Researcher: The target is the protein component of ribonuclease P from Gammaproteobacteria: MTNNDYKYPKTARLLSSKQFKNVFDFSDKKIHQPHLMTFIKKNELKNARLGLAITKKKVPTAVARNNLKRLIREDFRICNKNLGNVDIVFIVKKPIKEISDNELKKQIKVIFNKIMSYKV

The starting design is a 64-residue minibinder: DEFDFDFNPENDDELLDSILKRVGPNSRVGKLIRMYRALKRRGIVSEELFAIILAAYAEALADQ

This is the structural model for those sequences.
Amino acid sequence: MTNNDYKYPKTARLLSSKQFKNVFDFSDKKIHQPHLMTFIKKNELKNARLGLAITKKKVPTAVARNNLKRLIREDFRICNKNLGNVDIVFIVKKPIKEISDNELKKQIKVIFNKIMSYKV
Amino acid sequence: DEFDFDFNPENDDELLDSILKRVGPNSRVGKLIRMYRALKRRGIVSEELFAIILAAYAEALADQ
């Protein structure tokens, strides 16, 4: 259990509402999937940062929200080196009902593949 | 739980005013801001409602 902090450190996170709003206001690219979408903005740092905006309104149970966060963070960690210097915010735009983990993983994978192919 | 950021209600007015200017007071997001501020004036500070406001704002911008 010694490496969890290294997998998702504070330096890889958006930490304030102002940082989230900055990405919303000044995004360079938006990527849509049926239930998820992302805002992407070039940053002036040396790494990618991830923000997660998963509300109770769209994902009612804590178990489901934590599961979705885990799936997104997992792909972020794997892709990190190839993402470039971007701030990324995920939102849930359509309520997640009767959608399998496999479908969520597919949507997340498509998003990260598009981010990696995109030069900010 | 919903957003992974530090919630600071003592310093949110400028941010909320900026959102309100962009979306307008009669928009869904504008009405949510009014509700948040009304509760805040009564001493009820809702991080959940603030998160809902930011998410609704993002959704409004996503459709542009």
């Amino acid at each position: 259990m010694t490496n969890n902090d290294y997998k998702y450190p504070k330096t890889a996170r958006l930490l304030s509402s102002k940082q989230f709003k900055n990405v919303f206001d000044f995004s360079d690219k938006k990527i849509h999937q049926p239930h998820l979408m992302t805002f992407i903005k070039k940053n002036e740092l040396k790494n990618a940062r991830l923000g997660l905006a998963i509300t109770k309104k769209k994902v009612p149970t804590a178990v489901a929200r934590n599961n979705l966060k885990r799936l997104i963070r997992e792909d972020f960690r794997i892709c990190n080196k190839n993402l470039g210097n971007v701030d990324i915010v995920f939102i849930v735009k359509k309520p997640i009902k009767e959608i399998s983990d496999n479908e969520l993983k597919k949507q997340i994978k498509v998003i990260f593949n598009k981010i990696m192919s995109y030069k900010v | 739980d919903e957003f992974d950021f530090d919630f600071n209600p003592e310093n949110d007015d400028e941010l909320l005013d900026s959102i309100l200017k962009r979306v307008g007071p009669n928009s869904r997001v504008g009405k949510l801001i009014r509700m948040y501020r009304a509760l805040k004036r009564r001493g009820i500070v809702s991080e959940e409602l603030f998160a809902i406001i930011l998410a609704a704002y993002a959704e409004a911008l996503a459709d542009q």

Where does it sit?

Modeller: Its N-terminal loop lies near target Leu15, Phe20 and Lys69. Its first and third helices meet target Lys21 and Asp25, and the third also covers a hydrophobic patch of Phe24, Met37, Phe39 and Ile91. All structures and binding outcomes here are computed, not measured.

Researcher: What do the binder mutations F3W, F5P and L15F do?

Modeller: They give a predicted gain and together form the template for further mutations. In the loop, Phe3 lay against target Phe20 and Ala53; the larger Trp3 reaches Tyr8, Arg13, Leu50, Leu52 and Arg73, and forms a backbone hydrogen bond with Leu52. Pro5 keeps target Ser17 and Phe20 but gives up Leu15 and Ser16, and may stiffen the loop. In the first helix, Phe15 adds target Lys18. The credit can't be divided among them.

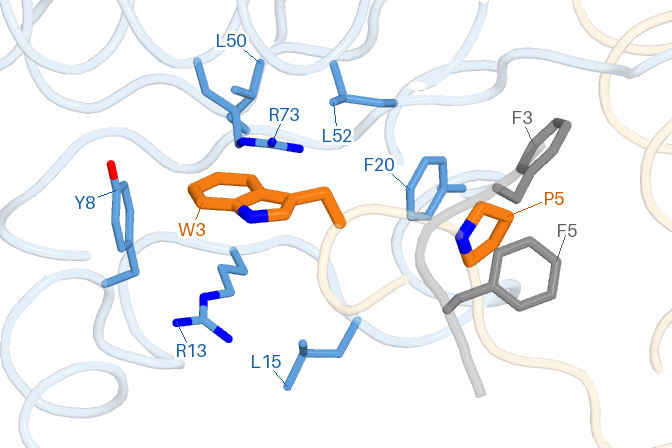
F3W and F5P near target Tyr8, Arg13 and Phe20, with the old binder overlaid on the new pose, old side chains gray, new ones orange and target residues blue. Only one of the repeated predictions is pictured each time, with dashes for its possible hydrogen bonds; only those that persist from model to model count as bonds in the text.

Researcher: What about D1Y, F15Y and A55P?

Modeller: That variant is expected to be a weaker binder. The pose shifts, Tyr1 loses aspartate's salt bridge to target Lys69, and Tyr15 keeps target Lys21 but leaves Ser17 and Lys18. Pro55 rests on target Thr55 but may distort the third helix.

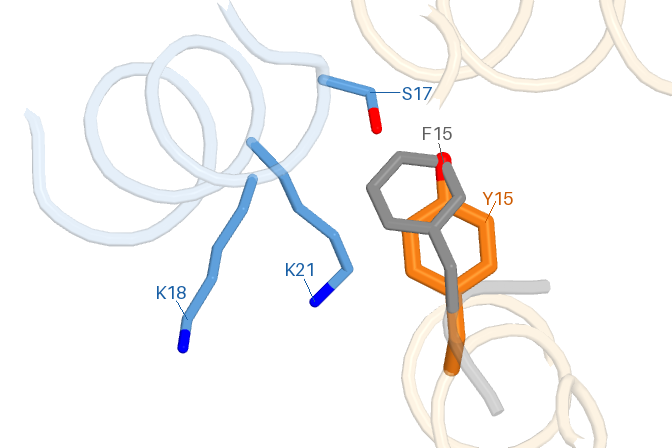
F15Y beside target Ser17, Lys18 and Lys21.

Researcher: And E2D with A62K?

Modeller: A large predicted loss. The shorter Asp2 loses the salt bridge to target Arg13. Lys62 still touches target Met37, but puts a charge by the hydrophobic patch, with target lysines nearby.

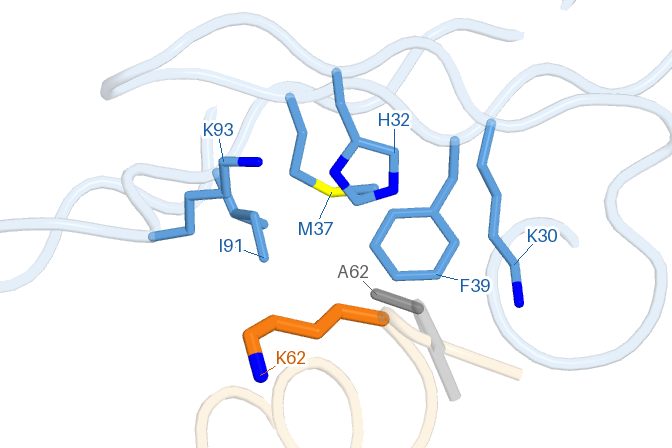
A62K near target Lys30, Met37 and Lys93.

Researcher: How do P5Q and S18T fare?

Modeller: They bring a large predicted loss, with no reliable placement on the target. Glutamine lacks the ring that lay against target Phe20, and threonine may disturb serine's hydrogen bond to target Lys21, but both explanations are guesses.

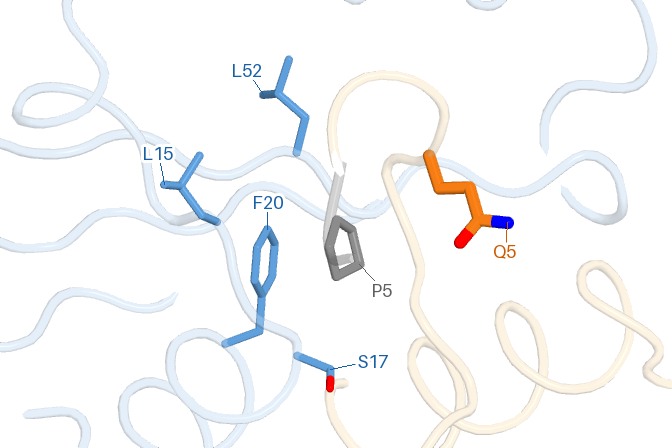
P5Q overlaid on the template's pose, near target Ser17 and Phe20.

Researcher: Suppose we combine P5L, F15R and E59A.

Modeller: The result is expected to be a much weaker binder, and its pose is uncertain. Besides replacing the proline, it removes Glu59's salt bridge to target Lys58 and puts a positive charge where Phe15 lay on target Lys18 and Lys21, which could repel it.

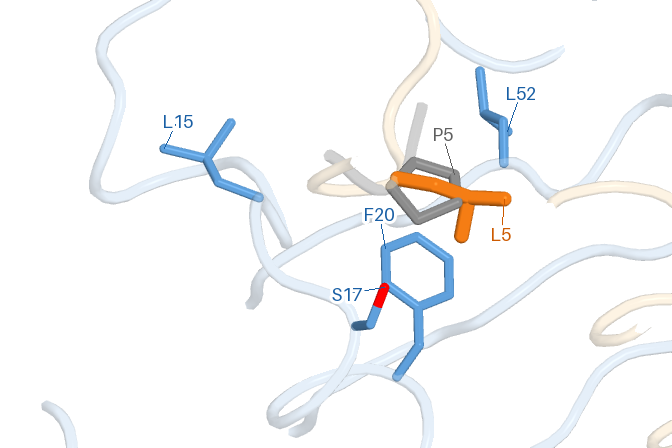
P5L near target Leu15, Phe20 and Leu52.

Researcher: What happens with I19V and I52S?

Modeller: The predicted loss is large. Both side chains shrink: Val19 no longer rests on target Lys21, and Ser52 leaves target Lys57. These lysines' hydrocarbon stems probably suit longer nonpolar partners.

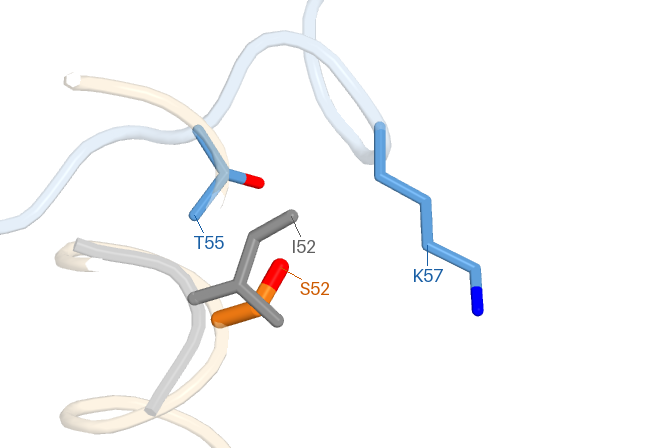
I52S near target Thr55 and Lys57.

Researcher: And R22M with I52L?

Modeller: This pair is expected to make a far weaker binder. Leu52 retains the contact with target Lys57, while neutral Met22 loses arginine's salt bridge to target Asp25. That is a plausible cause, though binder Asp6 also loses contacts with target Ser16 and Ser17.

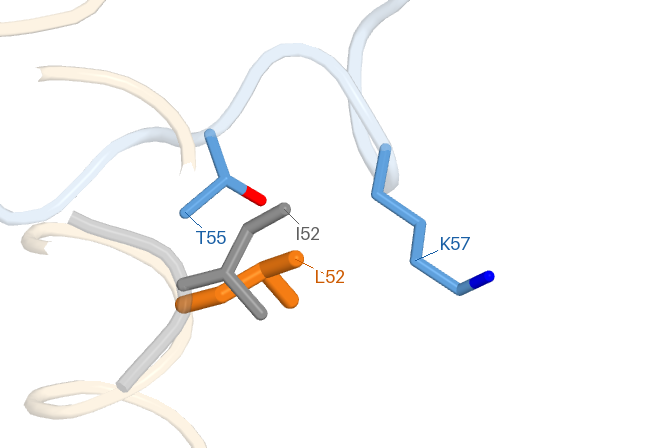
I52L near target Thr55 and Lys57.

Researcher: What does the trial of R22H and E48D show?

Modeller: A large predicted loss, without a dependable pose. Histidine is shorter than arginine and mostly neutral, so it probably can't replace the bridge to target Asp25. The side chain facing target Lys56 is shortened too, which leaves the cause open.

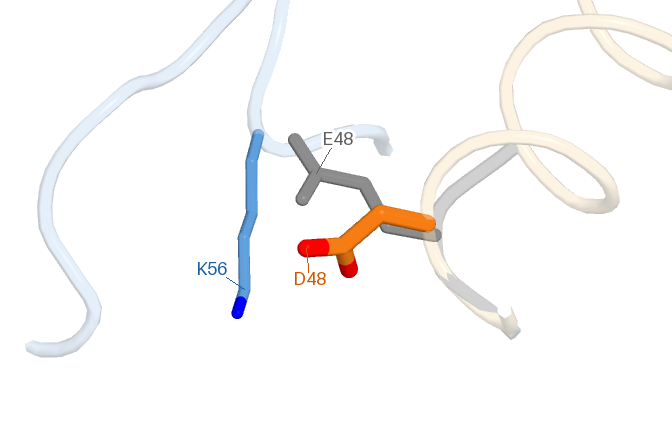
E48D overlaid on the template's pose, beside target Lys56.

Researcher: How about E2T and P5I?

Modeller: Together they cause a large predicted loss. Thr2 gives up the bridge to target Arg13. Ile5 still meets target Ser17 and Phe20, so if it contributes, loop shape may be the reason.

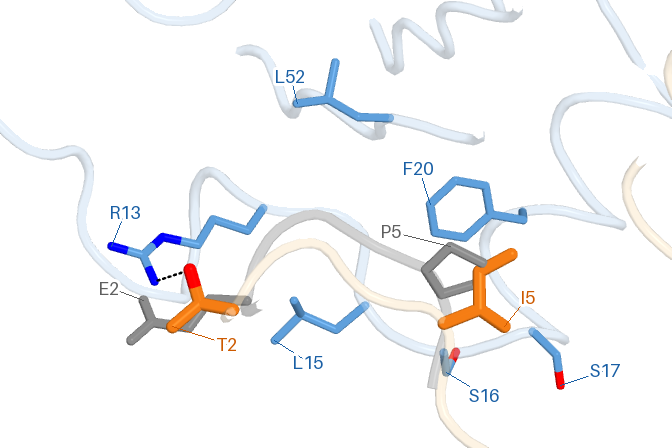
P5I and E2T near target Arg13, Ser17 and Phe20.

Researcher: What do D6K and E59L do?

Modeller: This design is expected to be a stronger binder, and it becomes the template. Lys6 keeps the backbone hydrogen bond to target Leu15 and now pairs backbone to backbone with Ser17, so its charge may be incidental. Leu59 trades the bridge to target Lys58 for packing against Ile91 and Lys93, extending coverage of the hydrophobic patch. Either mutation could be responsible.

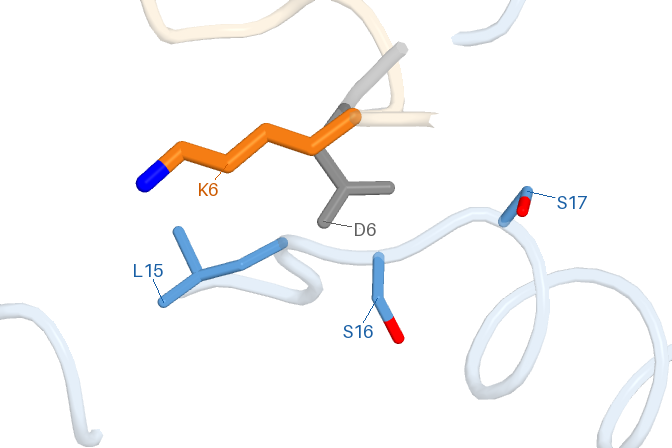
D6K beside target Leu15, Ser16 and Ser17.

Researcher: And E48D with L61R?

Modeller: That is a predicted loss, despite new salt bridges from Asp48 to target Lys56 and from Arg61 to target Asp25. Position 48 loses its hydrogen bond to the Lys56 backbone, and position 61 leaves target Phe24. Exposed charge pairs may not repay the lost hydrophobic packing.

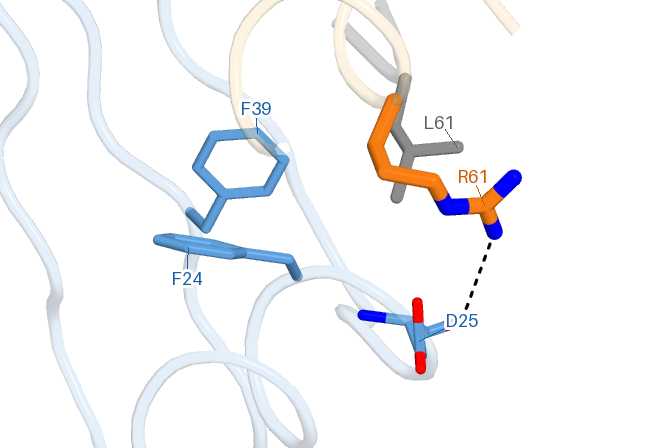
L61R near target Phe24, Asp25 and Phe39.

Researcher: What about K6H and Q64H?

Modeller: The variant is expected to be a weaker binder. His6 keeps the backbone bond to target Leu15 but loses those to Ser17. Position 64 only grazes target Lys30 with either residue, so the loop is the likelier cause.

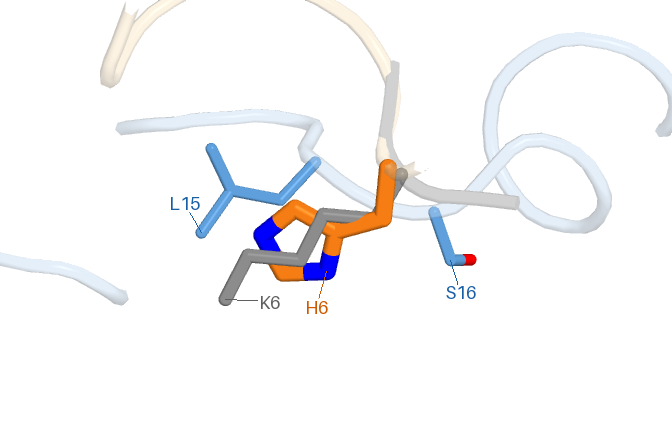
K6H beside target Leu15 and Ser16.

Researcher: Suppose N11E joins E48D and L61R.

Modeller: The predicted loss is now large, so N11E appears to add a cost. Asp48 and Arg61 behave as before. Asn11 had no lasting target contact and Glu11 merely brushes target Ser16 and Ser17, but binder Pro5 and Lys6 both lose their hold on Ser17, suggesting a disturbed loop.

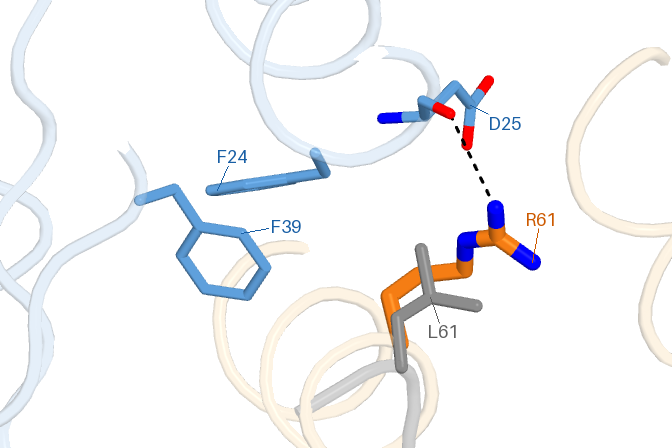
L61R, in this combination, near target Phe24, Asp25 and Phe39.

Researcher: How do M35R and A55E compare with the template?

Modeller: Predicted binding is about the same, so the template stays. Position 35, in the second helix, makes no lasting target contact either way. Ala55 hardly reached the target, whereas Glu55 hydrogen-bonds to target Thr55 and bridges to Lys58. Binder Pro5 and Lys6 lose their contacts with target Ser17, perhaps cancelling the benefit.

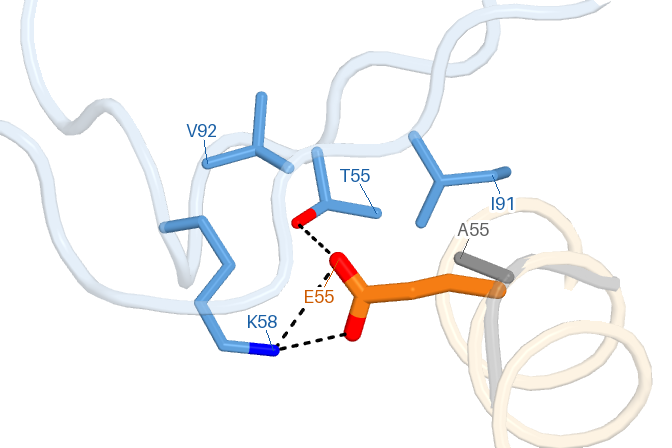
A55E near target Thr55 and Lys58.

Researcher: And E2D with A58G?

Modeller: Little change is predicted, and neither mutation is kept. Asp2 loses the bridge to target Arg13, and Gly58 only skims target Phe24, Phe39 and Ile91, where alanine packed. The contacts don't explain this tolerance. It does point to A62K in the earlier E2D trial, although the template has since changed.

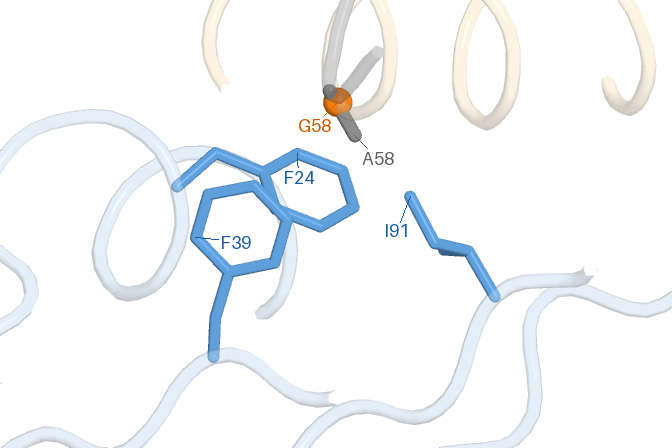
A58G facing target Phe24, Phe39 and Ile91.

Researcher: What about F7I and A58Y?

Modeller: They produce a large predicted loss, and no pose can be trusted. Tyrosine probably can't fit where alanine sat against target Phe24, Phe39 and Ile91. Phe7 had little contact with target Ser17, but replacing it could alter the binder's own loop.

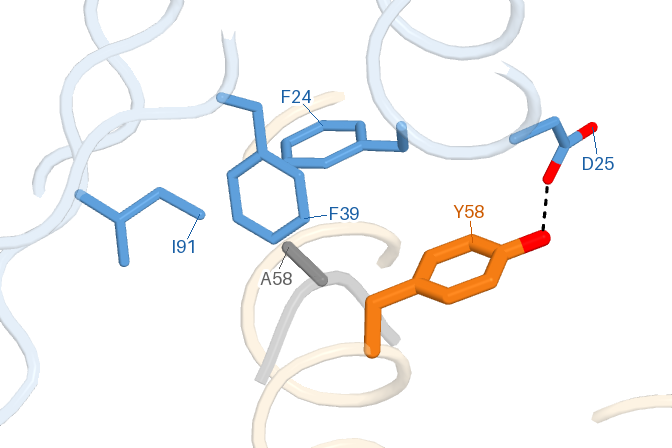
A58Y near target Phe24, Asp25, Phe39 and Ile91.

Researcher: Which design comes out best overall?

Modeller: The one carrying F3W, F5P, L15F, D6K and E59L. It is expected to be a much stronger binder than the start, and its modelled interface is confident: DEWDPKFNPENDDEFLDSILKRVGPNSRVGKLIRMYRALKRRGIVSEELFAIILAAYALALADQ

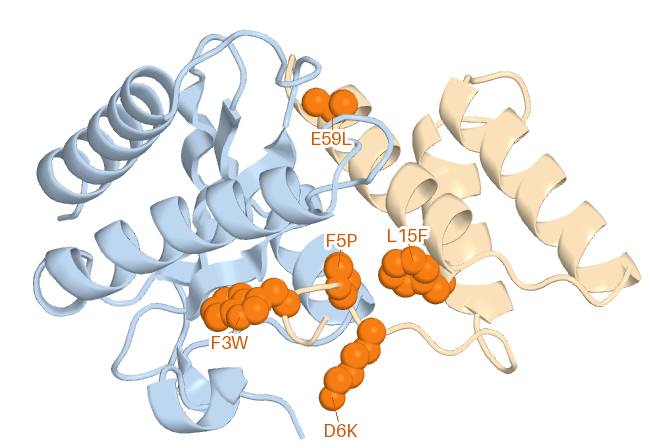
The final complex, with the target pale blue, the binder pale orange and side chains that differ from the start as orange spheres.

Researcher: So what does this target want from a binder?

Modeller: In the binder's loop, the predictions favor a large aromatic at 3 against target Tyr8, Arg13, Leu50, Leu52 and Arg73, proline at 5 against Phe20, and backbone pairing from 6 to Leu15 and Ser17. Acidic residues at 1 and 4 complement target Lys69. In the first helix, they favor nonpolar Phe15 and Ile19 along target Lys21, and Arg22 opposite target Asp25.

In the third helix, they favor binder Leu54, Tyr57, Leu59 and Leu61 covering the patch around target Phe24, Phe39 and Ile91, with small residues at 58 and 62. They disfavor bulk at 58, positive charge at 61 or 62, glutamate at 11, and replacing Pro5 or Arg22. Most of these preferences are inferred from combined mutations, and extra salt bridges do not guarantee a predicted gain.